# Minibinder variants against an ABM domain protein

The target was an ABM domain-containing protein from Alphaproteobacteria, and the sequence used may cover only one domain of it. The binding site spanned several strands and the helices beside them, mixing nonpolar side chains with charged ones.

Target sequence: MTAGREKAQRRGTERLGAAAFAITVAFELLEGAFPEFHRLVTENAALSVELEPDCLRFDVLTPADAAASSHVFLYEIYRDRAAFDLHLASDHFRQFDQRSRDLVISKTVVAYRVEENAKVREAT

Starting minibinder, 85 residues: MKEKVLKLIKELMQEILPVIKELKKRGLKDLSKELREINHRLFNLYVYILISEGDVTKEQIEEFKKIRKEAIEKLKKAYKEIKKQ

The predicted pose of the binder on its target:
């Protein structure tokens, strides 16, 4: 009871607390690669959140004004650097990396420390 | 030292990227793929150095030097093939 309640209460704003480790990844894709890459990265994102308790967020972003894009942007938050190491060692990430490798022209990574965020208003 | 090594890896990846694109444009797909694999290895090394708490290790420096040597050889081959066309 207490552990389950504590976990549920912390899923909102506490998952973005201080000292969390954030990663952005910018992909440029080969021509025609977007449909397959989008499928692969979406699967990896879903499995990361489902299977990794310390993967706190995994957003897949594409340019808002493009029907099909040669660019994909990832915003990922992990509890700490050790959690990111576990992500890199996971089967779902390794499959994503292997299967997507031939679809990608370039990728750029930046790491961040998560500072205190403005609170998002919960709407019904 | 860490900051210098990260900068050098990033600069090498940025030097390789336009060659990857030119090879693809010219239909030299196998060589383009070889250079994409080099940049994949450089990216992985970059990530591991970036997330490490300490300074760059001797082993990581030697790995970078090894990848850079392979990159230089493949870039020479790429420029030679581009010139033939």
């Amino acid at each position: 009871m207490t552990a389950g309640r504590e976990k549920a209460q912390r899923r909102g704003t506490e998952r973005l607390g201080a000292a969390a480790f954030a990663i952005t990844v910018a992909f440029e894709l080969l021509e025609g690669a977007f449909p397959e890459f989008h499928r692969l990265v979406t699967e990896n994102a879903a499995l990361s959140v489902e299977l990794e308790p310390d993967c706190l967020r995994f957003d897949v972003l594409t340019p808002a004004d493009a029907a099909a894009s040669s660019h994909v942007f990832l915003y990922e938050i992990y509890r700490d650097r050790a959690a990111f190491d576990l992500h890199l060692a996971s089967d779902h990430f390794r499959q994503f990396d292997q299967r997507s490798r031939d679809l990608v022209i370039s990728k750029t990574v930046v790491a961040y420390r998560v500072e205190e965020n403005a609170k998002v208003r919960e709407a019904t | 030292m860490k900051e210098k090594v990260l900068k050098l890896i990033k600069e090498l990846m940025q030097e390789i990227l336009p060659v990857i694109k030119e090879l693809k444009k010219r239909g030299l797909k196998d060589l383009s793929k070889e250079l994409r694999e080099i940049n994949h290895r450089l990216f992985n090394l970059y990530v591991y150095i970036l997330i490490s708490e300490g300074d760059v290790t001797k082993e990581q420096i030697e790995e970078f030097k090894k990848i850079r040597k392979e990159a230089i050889e493949k870039l020479k081959k790429a420029y030679k093939e581009i010139k033939k066309q």

In the starting design, binder helix 1 lay against target Glu28, Leu30, Ile105 and Ser106. Helix 2 ran from target Arg101 and Asp102, along the strand carrying Lys107 and Val109, to Arg81 and Phe84.

Every structure and binding outcome described here was computed rather than measured. Each design was compared with its parent, the best design up to that point. All substitutions were in the binder.

## Helix 2 and the target helices

Design 1 carried H40N. Binder His40 had hydrogen-bonded to target Asp97 and Lys107 and rested against Arg101. In comparison to the parent, the binder carrying H40N showed a large loss of predicted affinity. It could not be placed reliably on the target, so its contacts were unknown. Asparagine can form hydrogen bonds, but it probably lacked the reach and packing surface of the histidine ring.

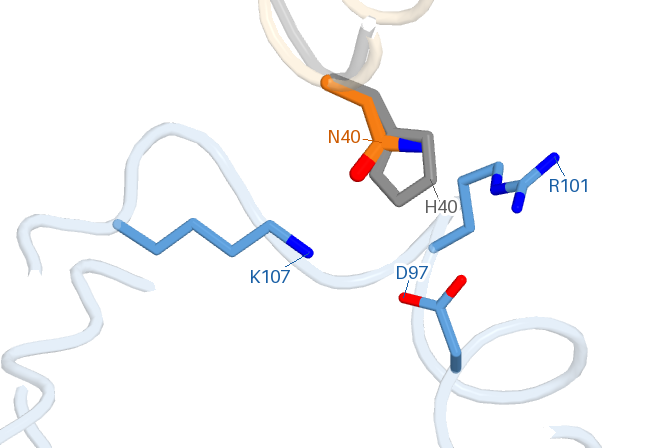
H40N overlaid on the parent's pose, with the old side chain in gray, the new one in orange and target Asp97, Arg101 and Lys107 in blue. The close-ups each come from a single predicted structure, whose polar contacts are dashed; the text goes by what most predictions agree on, which may be fewer bonds.

Design 2 combined R36I+Y48K on helix 2. Binder Arg36 had grazed target Leu30, Asp102, Val104 and Ile105, while binder Tyr48 had just reached target Asp85. Versus the parent, this variant was predicted to be much the weaker binder. No dependable model of the complex emerged. The light original contacts did not explain so large a loss, and neither substitution could be singled out.

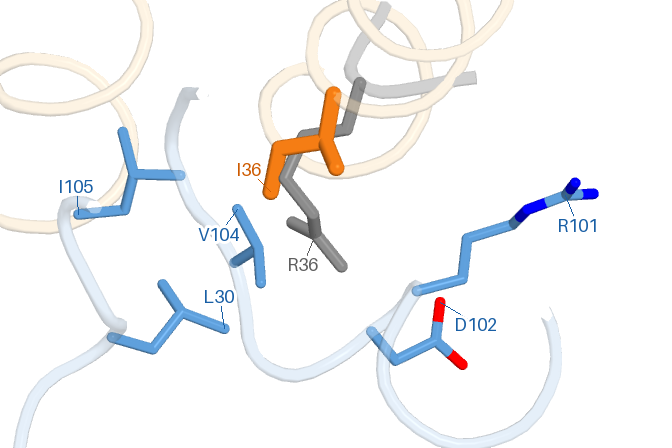
R36I with target Leu30, Arg101, Asp102, Val104 and Ile105.

Design 3 placed I51Y at the end of helix 2. Binder Ile51 had sat against target Phe21 and Phe84 and made a backbone hydrogen bond to Arg81. With I51Y swapped in, the design ended up a far weaker binder in the prediction. Its position on the target was uncertain. A long aromatic side chain with a polar tip may have been too bulky for the space beside the target's phenylalanines.

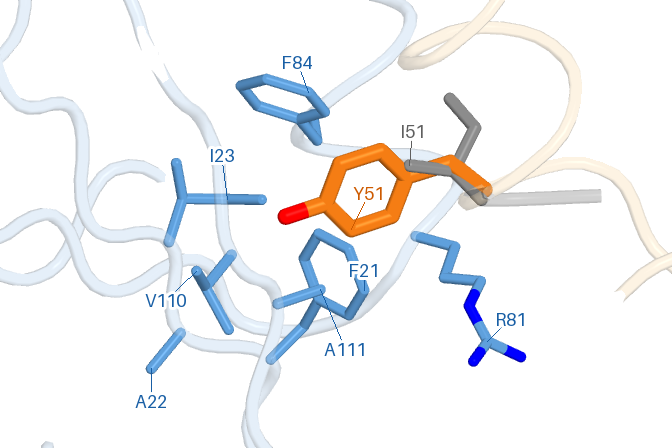
I51Y overlaid on the parent's pose, with target Phe21, Ala22, Ile23, Arg81, Phe84, Val110 and Ala111.

Design 4 used H40E, putting an acid where binder His40 had met target Asp97, Arg101 and Lys107. The binder bearing H40E was predicted to underperform the parent by a wide margin. It had no well-defined binding mode. Although glutamate could in principle pair with the basic residues, it offered no ring for packing and may have been repelled by target Asp97.

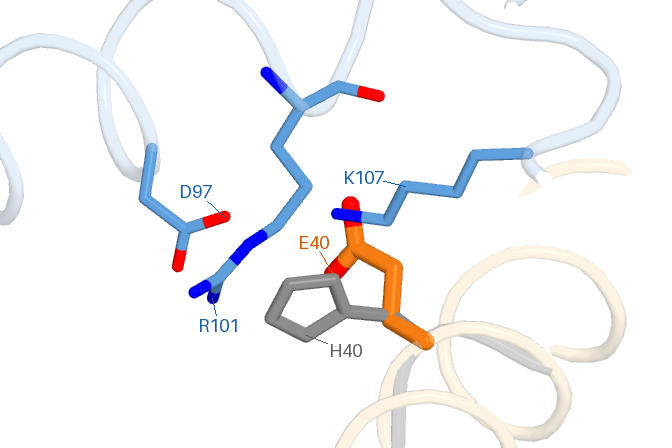
H40E overlaid on the parent's pose, with target Asp97, Arg101 and Lys107.

## The strand around target Val109

Design 5 carried Y46E on helix 2, where binder Tyr46 had leaned on target Val109. In comparison to the parent, it showed a large gain in predicted affinity, and Y46E was carried forward. Binder Glu46 still touched target Val109. Elsewhere, binder Lys10 gained a hydrogen bond to the backbone of target Val109, and binder Phe43 and Val47 reached target Val25 and Leu88, respectively. Removing the bulky ring probably let the helices settle more closely against the strand, since the glutamate formed no salt bridge with the target.

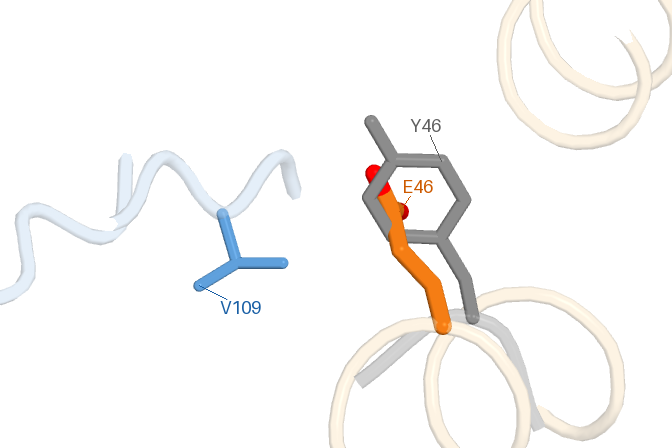
Y46E beside target Val109.

Design 6 combined F43W+L50M on helix 2. Binder Phe43 had nestled among target Val25, Lys107, Thr108 and Val109. Binder Leu50 had covered target Val109 and Ala111, with a backbone hydrogen bond to Arg81. Versus the parent, the variant was predicted to be the weaker binder. Trp43 kept only target Lys107, and Met50 lost target Ala111. Binder Lys10 and His40 also lost hydrogen bonds to the target. The larger indole may have pushed the helix off the strand, although L50M could have contributed.

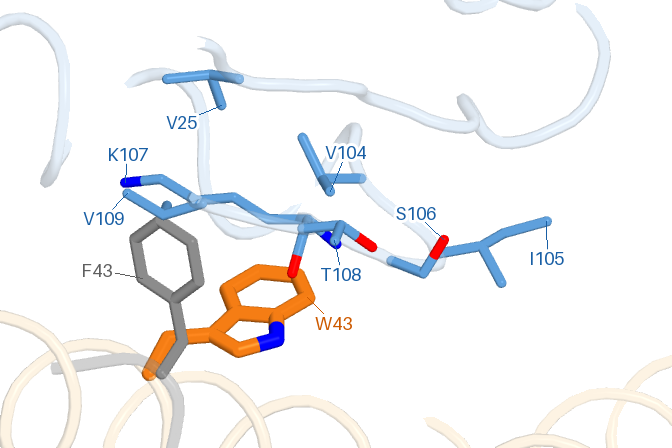
F43W with target Val25 and the stretch from Val104 to Val109.

## Helix 1 and the adjoining face of helix 2

Design 7 paired K24Q+E37V. Binder Lys24, on helix 1, had touched target Leu30. Binder Glu37, on helix 2, had formed a salt bridge with target Arg101 while lying near the like charge of Asp102. With both swapped in, the design was predicted to bind about like the parent, which was retained. Gln24 still touched target Leu30, Val37 made no lasting contact, and binder His40 lost its hydrogen bond to target Arg101. Losing an attraction and a repulsion together may have roughly balanced out.

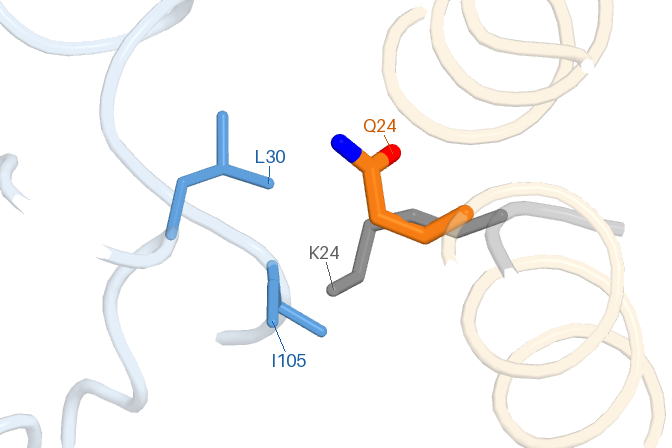
K24Q with target Leu30 and Ile105.

Design 8 carried K10R+R36L. Binder Lys10, on helix 1, had hydrogen-bonded to the backbone of target Val109, and binder Arg36 had rested on target Ile105. The binder bearing this pair was predicted to underperform the parent severely. No trustworthy placement was obtained. Removing the positive charge near target Asp102 may have mattered, as may the broader arginine tip at position 10, but this design could not separate them.

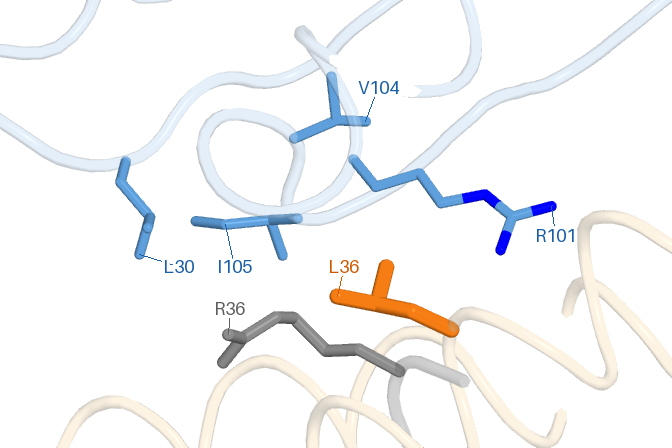
R36L with target Leu30, Arg101, Val104 and Ile105.

Design 9 combined F43G+E53D. Binder Phe43 had contacted target Val25, Lys107, Thr108 and Val109, whereas binder Glu53, in the loop after helix 2, had no consistent partner. In comparison to the parent, the variant showed a large loss of computed affinity. Neither new residue engaged the target. Binder Lys10 and Glu46 lost target Val109, and binder His40 exchanged a hydrogen bond to target Lys107 for one to Asp97. F43G was the likelier cause, though it was not tested alone: glycine leaves the ring's space empty and tends to destabilize helices.

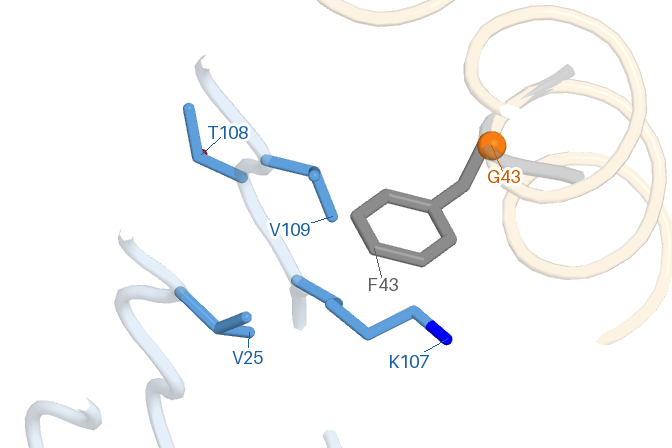
F43G with target Val25, Lys107, Thr108 and Val109.

Design 10 introduced K21I+E53F. Binder Lys21, on helix 1, had formed a salt bridge with target Glu28 and lain against Ile105, while binder Glu53 had no stable contact. Versus the parent, this variant was expected to be by far the weaker binder. Its bound position was unresolved. Isoleucine cannot keep the salt bridge, which was a plausible cost, but the phenylalanine in the loop could also have been responsible.

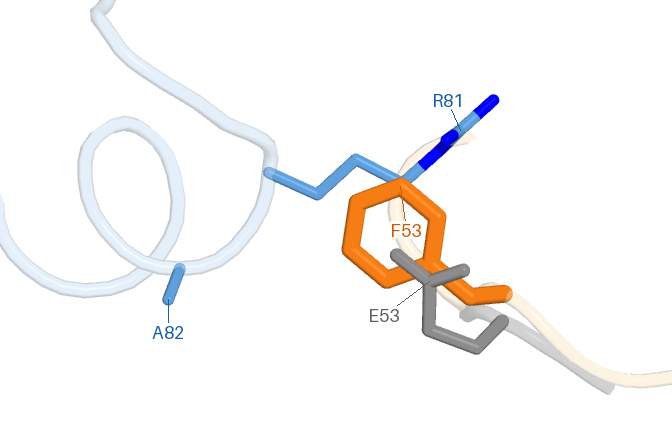
E53F overlaid on the parent's pose, with target Arg81 and Ala82.

Design 11 carried K21Y+H40D. Binder Lys21 had contacted target Glu28 and Ile105, and binder His40 had hydrogen-bonded to target Arg101 and Lys107. With these swapped in, the design ended up a far weaker binder by prediction. No reliable contacts could be read. It had given up both a charge partner for target Glu28 and the histidine ring, and either loss might have been enough.

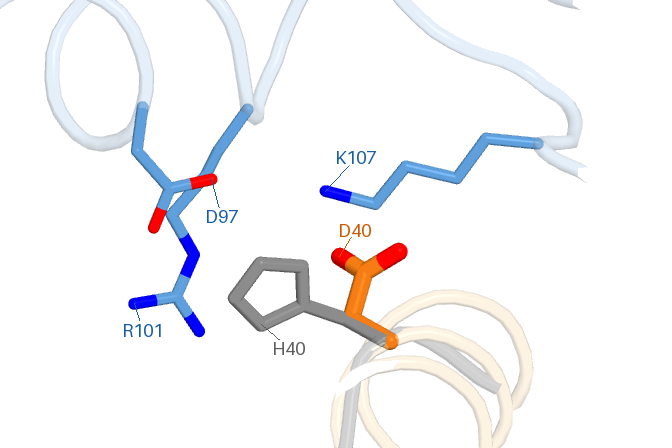
H40D overlaid on the parent's pose, with target Asp97, Arg101 and Lys107.

Design 12 combined K24E+N44M. Binder Lys24 had touched target Leu30, and binder Asn44, on helix 2, had made no persistent contact. The binder bearing K24E+N44M was predicted to outperform the parent, and both substitutions were kept alongside Y46E. Glu24 still touched target Leu30, Met44 had no regular partner, and binder His40 gained packing against target Lys107. These contacts explained little of the gain. Methionine favors helices more than asparagine does and may have steadied helix 2, but neither substitution was isolated.

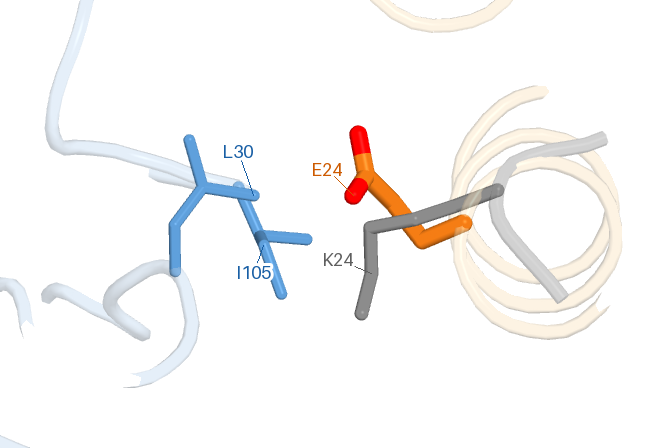
K24E with target Leu30 and Ile105.

## Polar contacts from target Asp97 to Val109

Design 13 carried H40D alone. In the new parent, binder His40 had hydrogen-bonded to target Arg101 and packed against both Arg101 and Lys107. In comparison to the parent, the variant showed a large loss of predicted affinity. Asp40 nevertheless formed salt bridges with both of those target residues, while binder Phe43 lost target Thr108. As with asparagine and glutamate, a polar group apparently could not replace the ring's fit, even when the charges were complementary.

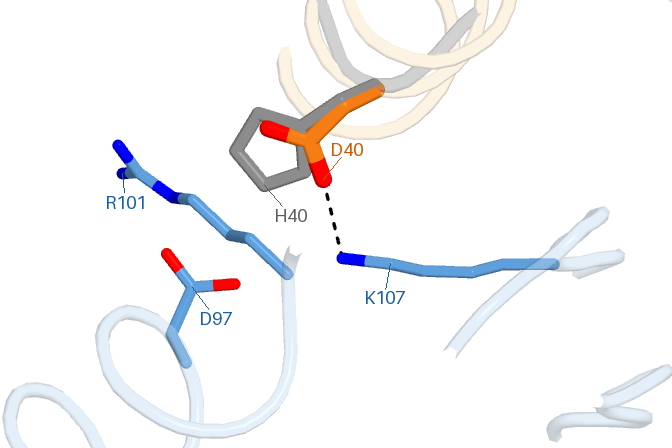
H40D with target Asp97, Arg101 and Lys107.

Design 14 used K10N, shortening the binder side chain that had hydrogen-bonded to the backbone of target Val109. Versus the parent, the K10N variant was predicted to be about as good a binder, and it was not adopted. Asn10 made no sustained contact with the target. The hydrogen bond therefore seemed to contribute little, perhaps because water could satisfy the same groups.

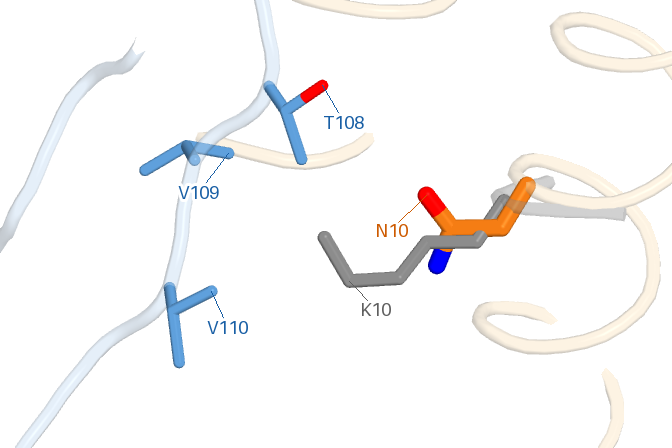
K10N with target Thr108, Val109 and Val110.

Design 15 carried R36L alone. Binder Arg36 had brushed target Leu30, Arg101, Asp102, Val104 and Ile105. With R36L swapped in, the design ended up a weaker binder in the prediction. Binder Leu36, Leu17 and Ile20 all settled against target Ile105, but binder His40 lost its packing against target Lys107. The added nonpolar contact did not compensate, suggesting that arginine's length or charge suited this partly polar surface.

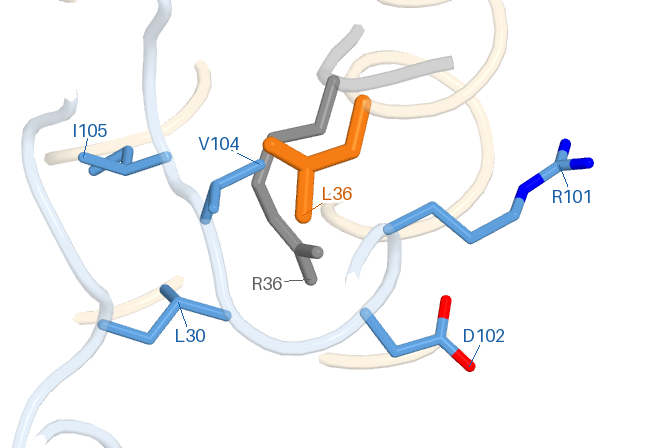
R36L with target Leu30, Arg101, Asp102, Val104 and Ile105.

Design 16 paired P18D+H40N. Binder Pro18, in helix 1, had no lasting target contact, while binder His40 had engaged target Arg101 and Lys107. The binder bearing both was predicted to underperform the parent greatly. Asp18 found no partner, Asn40 made only a hydrogen bond to target Lys107, and binder Lys10 lost its bond to target Val109. Given design 1, H40N was probably the main cause.

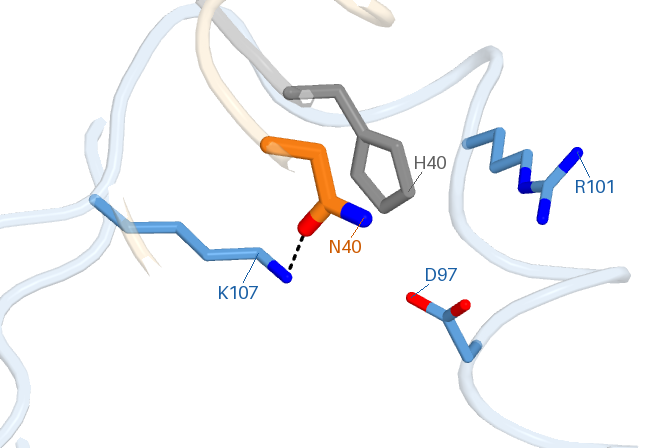
H40N with target Asp97, Arg101 and Lys107.

Design 17 combined R36V+K74L. Binder Arg36 had lightly touched target Leu30, Arg101, Asp102, Val104 and Ile105, and binder Lys74, on helix 3, had no regular target contact. In comparison to the parent, the variant showed a large loss of modelled affinity. Val36 only skimmed target Arg101, Val104 and Ile105, and Leu74 remained unengaged. Binder His40 and Phe43 lost packing against target Lys107 and Thr108, respectively. Valine is short and a poor helix former, so it may have disturbed helix 2, though an effect of K74L on the fold could not be excluded.

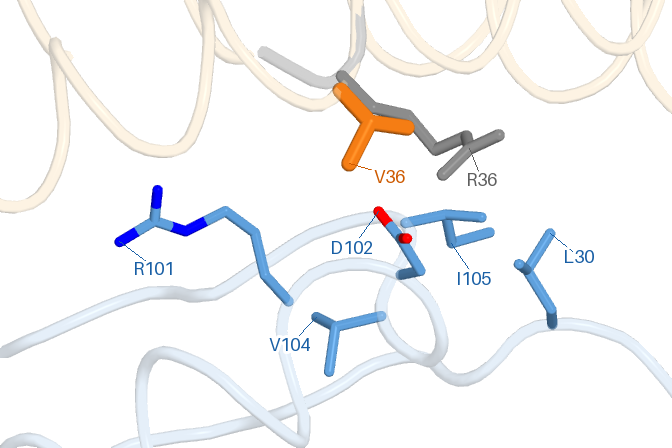
R36V with target Leu30, Arg101, Asp102, Val104 and Ile105.

## The patch around target Phe84

Design 18 carried I49V+I51V on helix 2. Binder Ile49 had no consistent target contact, and binder Ile51 had rested on target Phe84 and Asp85. Versus the parent, the variant was predicted to be the stronger binder, and both substitutions were kept. Val51 retained those contacts and added target Arg81. Binder Leu17 reached target Ile105, and binder Met44 reached target Phe93. A smaller residue at position 51 may have let the helix sit closer, consistent with the loss predicted for tyrosine, but the share due to I49V was unknown.

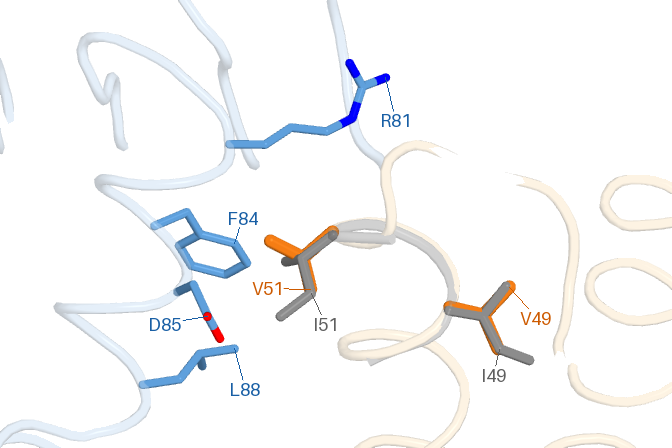
I49V+I51V with target Arg81, Phe84, Asp85 and Leu88.

## The whole interface

Design 18 ranked best overall. It differed from the start by K24E+N44M+Y46E+I49V+I51V and was predicted to bind far better.

Final sequence: MKEKVLKLIKELMQEILPVIKELEKRGLKDLSKELREINHRLFMLEVYVLVSEGDVTKEQIEEFKKIRKEAIEKLKKAYKEIKKQ

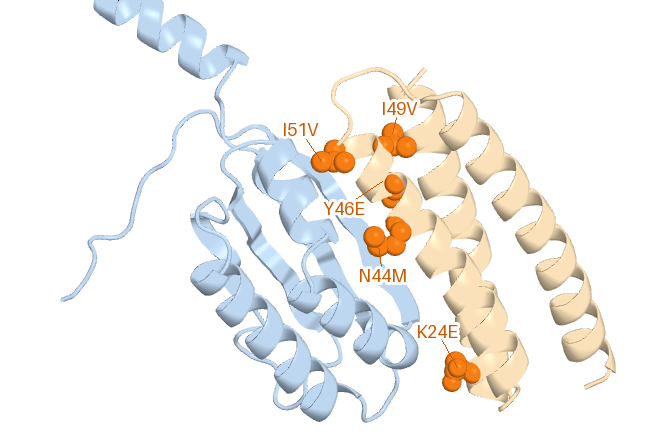
The final complex, with the target in pale blue, the binder in pale orange and the side chains that differ from the start as orange spheres.

The predictions favored an interface centered on binder His40 and Phe43. Position 40 called for histidine among target Asp97, Arg101 and Lys107. Position 43 appeared to suit a phenylalanine-sized ring against target Val25 and the strand from Lys107 to Val109, although its alternatives were tested only in pairs. Binder Met44, Val47 and Leu50 extended the nonpolar surface over target Phe84, Leu88, Phe93, Val109 and Ala111.

Around this center, the predictions preferred glutamate to tyrosine at binder position 46, a small aliphatic side chain at 51 and arginine at 36. On less direct evidence, they also favored keeping binder Lys21 opposite target Glu28. Binder positions 10, 24 and 37 tolerated the changes tried.

The predictions argued against asparagine or an acid at binder position 40, tyrosine at 46 or 51, glycine or tryptophan at 43, and aliphatic replacements at 36. Overall, they favored a close fit of helix 2 along the target over added bulk or extra salt bridges.